Q: An arginine on a helix of the target, a KaiB domain-containing protein from Burkholderiales, lies between the heavy and light chains of an antibody Fv.

The target: MTDDPRVPDFVDLRLYVTGATPASARAVVNARRFCETHLAGRYRLEVLDIGEHVEQATIDQIVAAPTLIRLAPLPQRRFIGDLSDAERLRRGLDPMPALQGLPAAGVPQ

The starting Fv: VH: EVQLVESGPSLVKPSQTLSLTCSVTGDSITRVFWNWIRKFPGNKLEFMGYILSKRIIFYKPSLKSRISITRDTSKNQYFLQLNSVTAEDTATYYCARNPLSLGSSSPGFDYWGQGTSVTVSS VL: DIQMTQTTSSLSASLGDGITISCRASQDVKKMLNWYQQKPDGTVKLLIYYSSRLHSGVPSRFSGSGSGTDYSLTISNLEQEDIATYFCQQGNSPPSTFGGGTKLEIK

The two are predicted to dock like this:
Amino acid sequence: MTDDPRVPDFVDLRLYVTGATPASARAVVNARRFCETHLAGRYRLEVLDIGEHVEQATIDQIVAAPTLIRLAPLPQRRFIGDLSDAERLRRGLDPMPALQGLPAAGVPQ
Amino acid sequence: EVQLVESGPSLVKPSQTLSLTCSVTGDSITRVFWNWIRKFPGNKLEFMGYILSKRIIFYKPSLKSRISITRDTSKNQYFLQLNSVTAEDTATYYCARNPLSLGSSSPGFDYWGQGTSVTVSS
Amino acid sequence: DIQMTQTTSSLSASLGDGITISCRASQDVKKMLNWYQQKPDGTVKLLIYYSSRLHSGVPSRFSGSGSGTDYSLTISNLEQEDIATYFCQQGNSPPSTFGGGTKLEIK
Repeated sequence: MTDDPRVPDFVDLRLYVTGATPASARAVVNARRFCETHLAGRYRLEVLDIGEHVEQATIDQIVAAPTLIRLAPLPQRRFIGDLSDAERLRRGLDPMPALQGLPAAGVPQ
Repeated sequence: EVQLVESGPSLVKPSQTLSLTCSVTGDSITRVFWNWIRKFPGNKLEFMGYILSKRIIFYKPSLKSRISITRDTSKNQYFLQLNSVTAEDTATYYCARNPLSLGSSSPGFDYWGQGTSVTVSS
Repeated sequence: DIQMTQTTSSLSASLGDGITISCRASQDVKKMLNWYQQKPDGTVKLLIYYSSRLHSGVPSRFSGSGSGTDYSLTISNLEQEDIATYFCQQGNSPPSTFGGGTKLEIK
């Protein structure tokens, strides 16, 4: 699925990993689970080996692995580590954070 | 359309190395996860490992001492080597894709090869 | 490793019937559970992913459900082409593991 204007809040994600570490393996599983749970039908996720994509990682300002970066929508968001905190990811990666983060009347946060 | 085709010997002697090739068309092997899975007599399936990149390779721990997965990006092929085989390695071997970057969905093993039967026997 | 159990190894059913195949994980797999069909000619196809999502091109008579440790595949209005072995597979905890399979025969 491309960046179709009829797909609101499309989320473009890149996950940088290095080596076959346990943290990288957990990050891949956790990122996939998050996307299927919260972004089904409206995301693109690429997994890149930082060692094979050094120039792109520099452009994306990646300083550690594993790191997940939201490339779209702007502004960019970065999450370092194995991505085990699904609620923190949801608040930071969903394109409507202002509505999700507000304590609404009748909806506890 | 993505297609995967396994090739290699159908008979391997004990203690030798089993070497298989997966030839991929319709997709590049450089970005998603490319897997080896085998099916034993009696219908038991075993995930063996995957390759994402030259440096990102996962092996099932019980196979780690004997298995190697590599790729040739110029031929769009990836490979399985399984060392020191015994009759217990007799199985049908499959290559399979696991995409994490295909569109808006990331299903499991969404394309499989037809499988290649390998017998380990004297 | 997470053990995946399909307690029914074979089923026999008539055309037009519905069946349900069960799969149990030894621990919570958080809906990272897929179903595959292997036809007698050896062809393997993905049917269901993330517990209940239908893969592209799969007939709607296939459906999946479950969470935690207990999952199922339902096939309604059975057709001759559904003769196959069905496998569940978890992708939550590496290494990925498969159920033992359930062979479906149609009388």

How does the antibody sit?

A: Structures and outcomes here are computed, so every statement about binding rests on prediction, not measurement. H: and L: mark the antibody chains, each numbered sequentially; unprefixed residues are the target's. That arginine, Arg32, lies against H:Leu100 and L:Met32. The light chain covers the helix from Val29 to Thr37, while CDR-H2 meets the strand bearing Val47 and Asp49. Each candidate is compared with the baseline, the best design so far.

Q: What about histidine in place of H:Lys54, whose backbone hydrogen-bonds to Glu52, with valine in place of H:Ile57, which grazes Ala20?

A: Predicted affinity falls, and no reliable pose emerges. Losing a positive charge near Glu52 may matter, but the mutations cannot be separated.

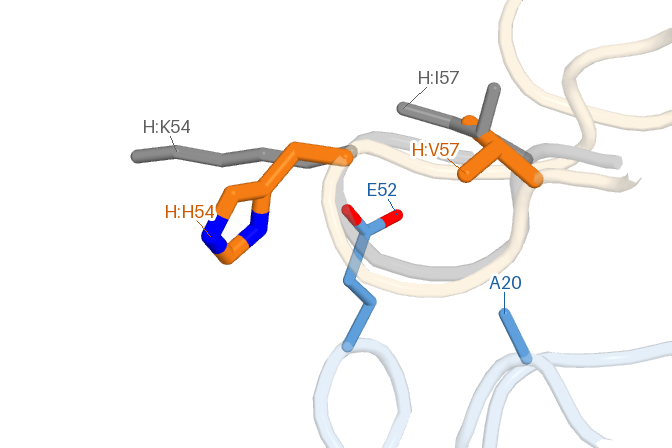
Histidine at H:54 and valine at H:57 near Ala20 and Glu52, with old side chains gray, new ones orange and target residues blue. Only one of the repeated predictions is pictured each time, with dashes for its possible hydrogen bonds; the text counts only contacts that most of the models share.

Q: And serine in place of H:Gly108, which brushes Arg32?

A: This is predicted to weaken binding, and the placement becomes uncertain. CDR-H3 may need glycine's flexibility here.

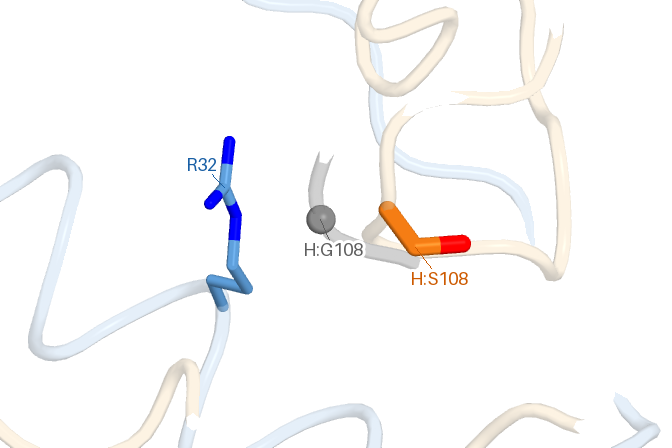
Serine at H:108, with Arg32.

Q: Aspartate in place of H:Ser106, which has no steady target contact?

A: The modelled interaction gets much weaker, with no dependable pose. Repulsion from nearby Glu36 is one possible cause.

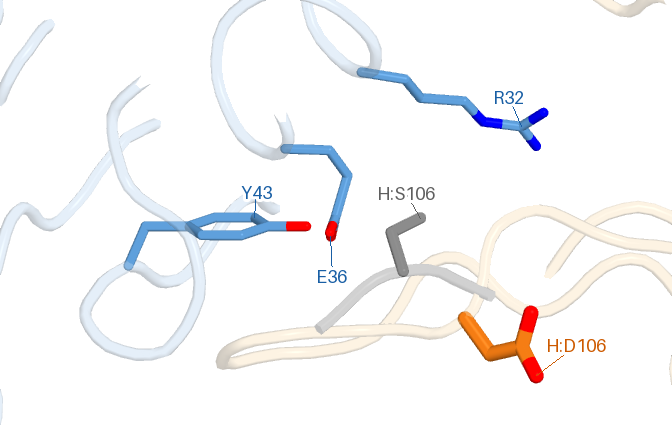
Aspartate at H:106, with Arg32, Glu36 and Tyr43.

Q: Serine in place of H:Val32, a CDR-H1 residue also without steady contact?

A: Predicted affinity rises sharply, making this the baseline. Serine makes no steady contact either, but Arg32 changes partners, leaving H:Leu100 and L:Met32 to pack on H:Phe33 and hydrogen-bond to the H:Pro99 backbone. The smaller residue may let the loops settle around the arginine.

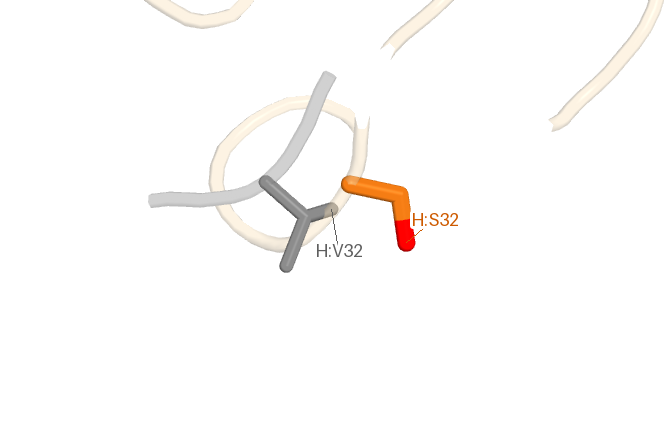
Serine at H:32.

Q: Asparagine in place of H:Ser53, now hydrogen-bonded to Glu52?

A: It is expected to reduce affinity. Asparagine bonds to both Asp49 and Glu52, and H:Arg55 reaches Gly51, but the H:Lys54 backbone loses its bond to Glu52. The larger side chain probably disturbs the loop's fit.

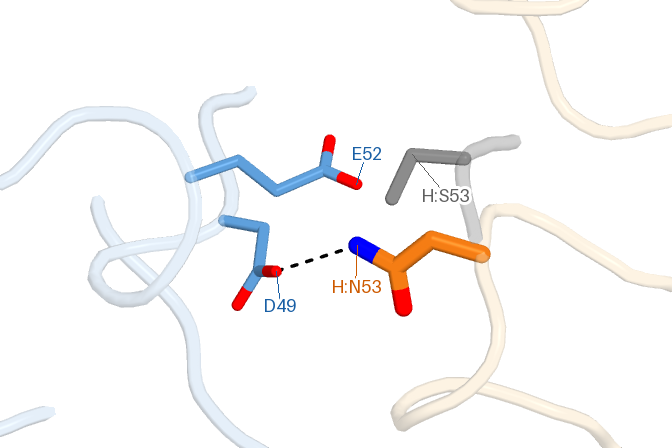
Asparagine at H:53, with Asp49 and Glu52.

Q: Tyrosine in place of H:Phe33, which packs against Val28 and Arg32?

A: The modelled interaction weakens. The ring keeps both partners, but L:Pro94 loses Val29. Accommodating the hydroxyl may shift the helix against the light chain.

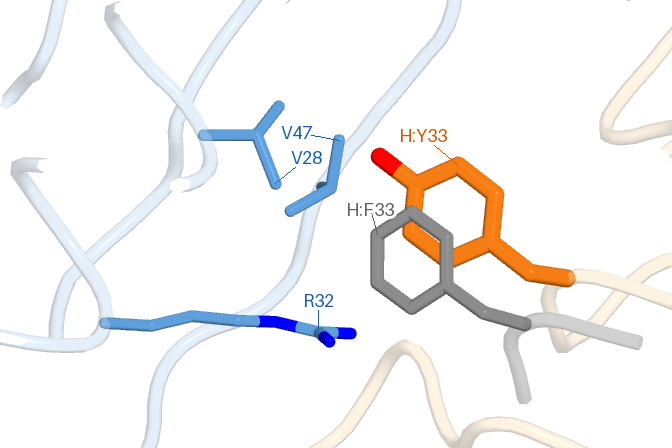
Tyrosine at H:33, with Val28, Arg32 and Val47.

Q: Tryptophan in place of H:Tyr50, at the fringe of Ala25?

A: Predicted affinity drops. Tryptophan finds no steady partner, and the H:Lys54 backbone bond to Glu52 disappears, suggesting that the bulk displaces CDR-H2.

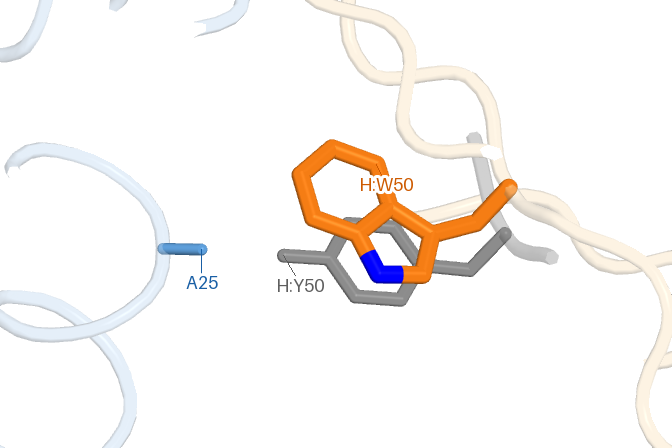
Tryptophan at H:50, with Ala25.

Q: Valine in place of H:Ile56, which rests on Val17, Leu48 and Asp49?

A: Predicted affinity holds about level, so isoleucine stays. Valine trades Leu48 for Thr18 and Gly19; either branched hydrophobic residue seems to cover this strand surface.

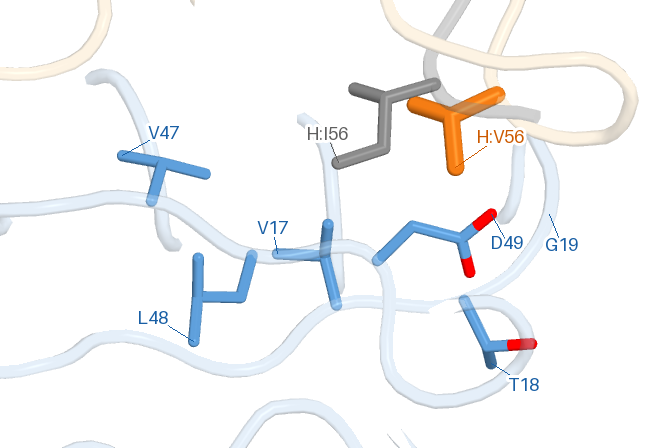
Valine at H:56, with Val17, Thr18, Gly19 and Val47 to Asp49.

Q: Threonine in place of L:Asn92, which hydrogen-bonds to Arg33, plus glutamate in place of L:Pro94, which lies on Ala25 and Val29?

A: The pair is predicted to weaken binding. Threonine only skims Val29 and Arg33, and glutamate hardly reaches Ala25. Either the lost hydrogen bond or the lost nonpolar packing could be responsible.

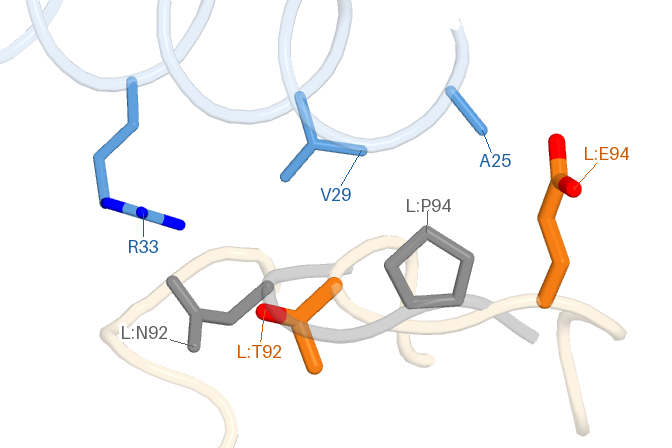
Threonine at L:92 and glutamate at L:94, with Ala25, Val29 and Arg33.

Q: Glutamate in place of L:Met32, which leans on Arg33?

A: Expected affinity falls steeply. Glutamate forms a salt bridge with Arg32, but that arginine loses H:Phe33 and its hydrogen bonds to H:Asn98 and H:Pro99. It touches H:Leu100 and H:Pro107 instead, and H:Arg31 pairs with Glu46. The new charge apparently pulls Arg32 from a better arrangement.

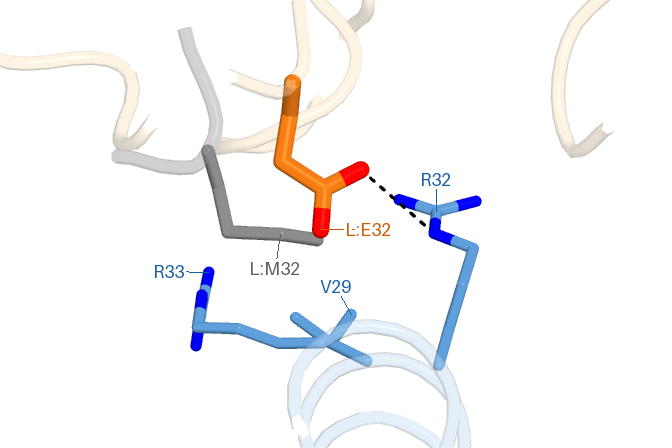
Glutamate at L:32, with Val29, Arg32 and Arg33.

Q: Valine in place of L:Pro95, which has no lasting contact with the target?

A: This is predicted to strengthen binding and becomes the baseline. Valine also stays clear, but neighbouring L:Pro94 gains Arg26, perhaps because CDR-L3 is freer to approach the helix.

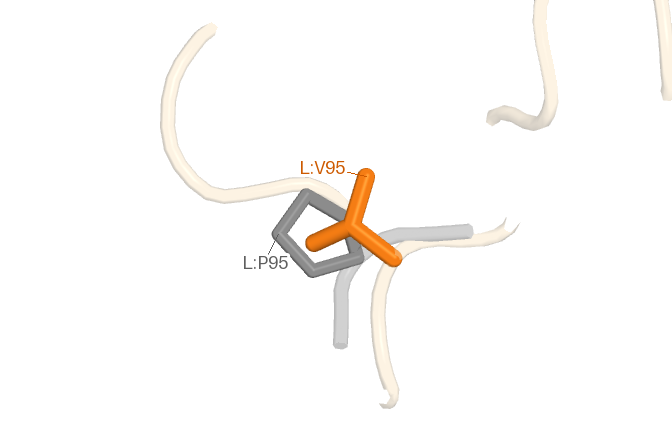
Valine at L:95.

Q: Alanine in place of H:Leu100, now against Glu46 and Val47?

A: The modelled interaction is about as strong, and leucine is kept. Alanine makes a backbone-to-backbone hydrogen bond with Val47, while CDR-H2 reshuffles, H:Ser53 switching from Glu52 to Asp49. Gains and losses seem to cancel.

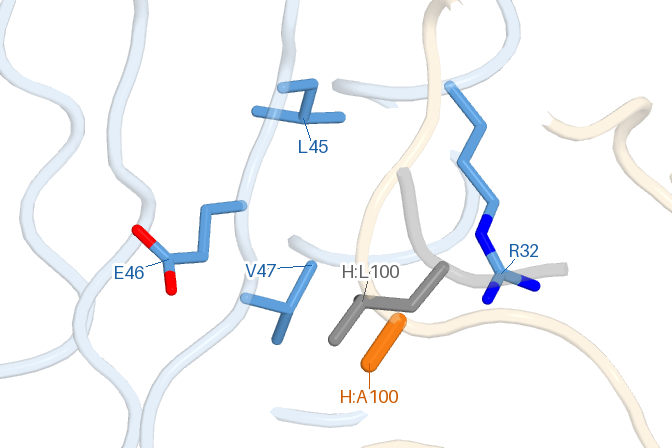
Alanine at H:100, with Arg32 and Leu45 to Val47.

Q: Aspartate in place of H:Ser104, which lacks a steady contact, with methionine in place of L:Gly91, which grazes Val29?

A: Together they are expected to enhance affinity, and both enter the baseline. Aspartate has no steady partner and methionine still only grazes Val29, so the contacts neither explain the gain nor show which mutation brings it.

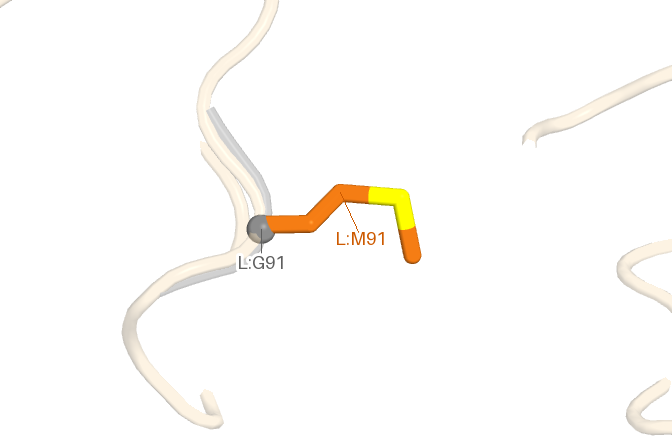
Methionine at L:91.

Q: Tyrosine in place of H:Phe58, which sits on Ala25?

A: Predicted affinity is essentially unchanged, so phenylalanine remains. Tyrosine adds Ala20 and H:Ser101 reaches Arg44, but these peripheral contacts appear to add little.

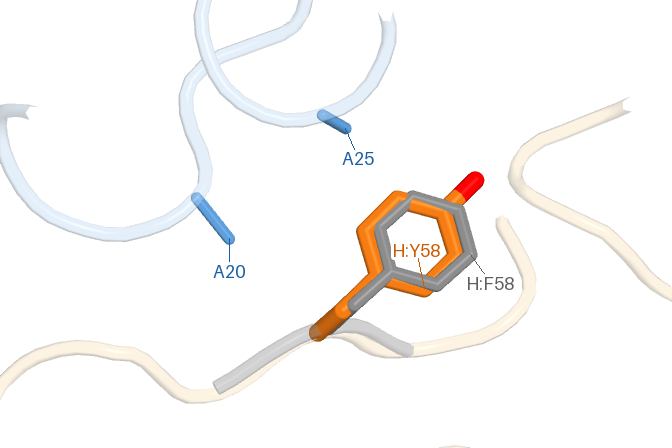
Tyrosine at H:58, with Ala20 and Ala25.

Q: Isoleucine in place of H:Phe33, the ring against Val28 and Arg32?

A: The modelled interaction gets weaker. Isoleucine scarcely reaches either, and H:Ser53 loses its bond to Glu52. Given the tyrosine result, this spot seems to suit a flat ring without a hydroxyl.

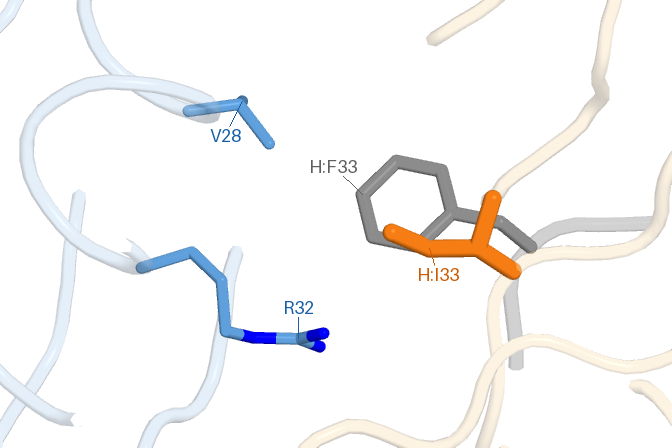
Isoleucine at H:33, with Val28 and Arg32.

Q: Glutamate in place of H:Arg55, which salt-bridges Asp49 and bonds to Glu52 through its backbone, plus tyrosine in place of L:Pro94, which covers Ala25, Arg26 and Val29?

A: Predicted affinity falls a long way. Glutamate merely brushes Gly19 and Ala20, tyrosine misses Val29, and H:Leu52 and H:Ile56 lose Val47. Reversing a charge beside two acidic residues is a plausible cause, though tyrosine may contribute.

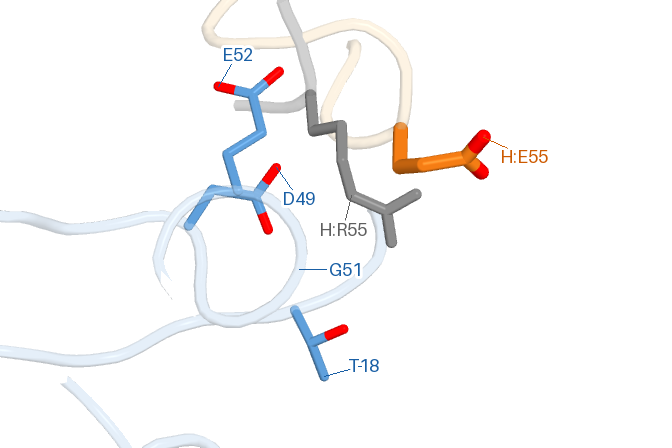
Glutamate at H:55, with Thr18, Asp49, Gly51 and Glu52.

Q: Which design comes out best overall?

A: The one carrying serine at H:32, aspartate at H:104, methionine at L:91 and valine at L:95. It is predicted to bind far more strongly than the start, with a confidently modelled interface.

Its sequence: VH: EVQLVESGPSLVKPSQTLSLTCSVTGDSITRSFWNWIRKFPGNKLEFMGYILSKRIIFYKPSLKSRISITRDTSKNQYFLQLNSVTAEDTATYYCARNPLSLGDSSPGFDYWGQGTSVTVSS VL: DIQMTQTTSSLSASLGDGITISCRASQDVKKMLNWYQQKPDGTVKLLIYYSSRLHSGVPSRFSGSGSGTDYSLTISNLEQEDIATYFCQQMNSPVSTFGGGTKLEIK

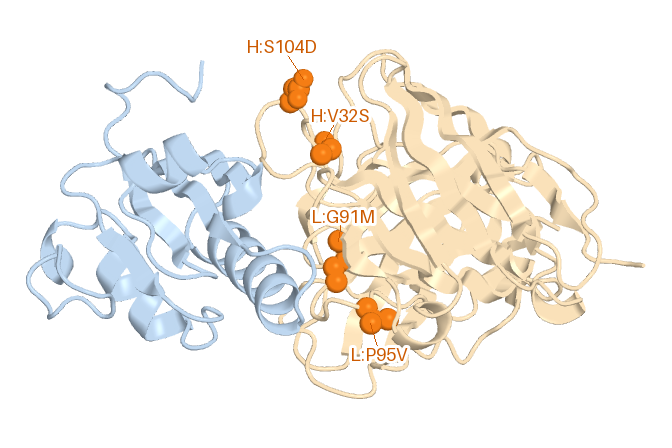
The final complex, with the target pale blue, the binder pale orange and mutated side chains as orange spheres.

Q: What does this target want from a binder?

A: The predictions favor holding Arg32 against phenylalanine at H:33, with hydrogen bonds from H:Asn98 and the H:Pro99 backbone. At Asp49 and Glu52, they favor a small polar H:Ser53 and a basic CDR-H2 tip, with H:Arg55 supplying the salt bridge. Hydrophobic H:Leu52 and H:Ile56 cover the strand surface. Along the helix, L:Pro94 and L:Met32 provide nonpolar packing, L:Asn92 bonds to Arg33, L:Tyr50 to Thr37, and L:Arg53 pairs with Glu36.

The predicted gains come from positions with little or no direct contact, probably by adjusting the loops, while H:56, H:58 and H:100 tolerate the alternatives tried. The predictions argue against extra bulk at H:50, H:53 and H:108, and against acidic residues at H:106 and L:32, even when a new salt bridge forms.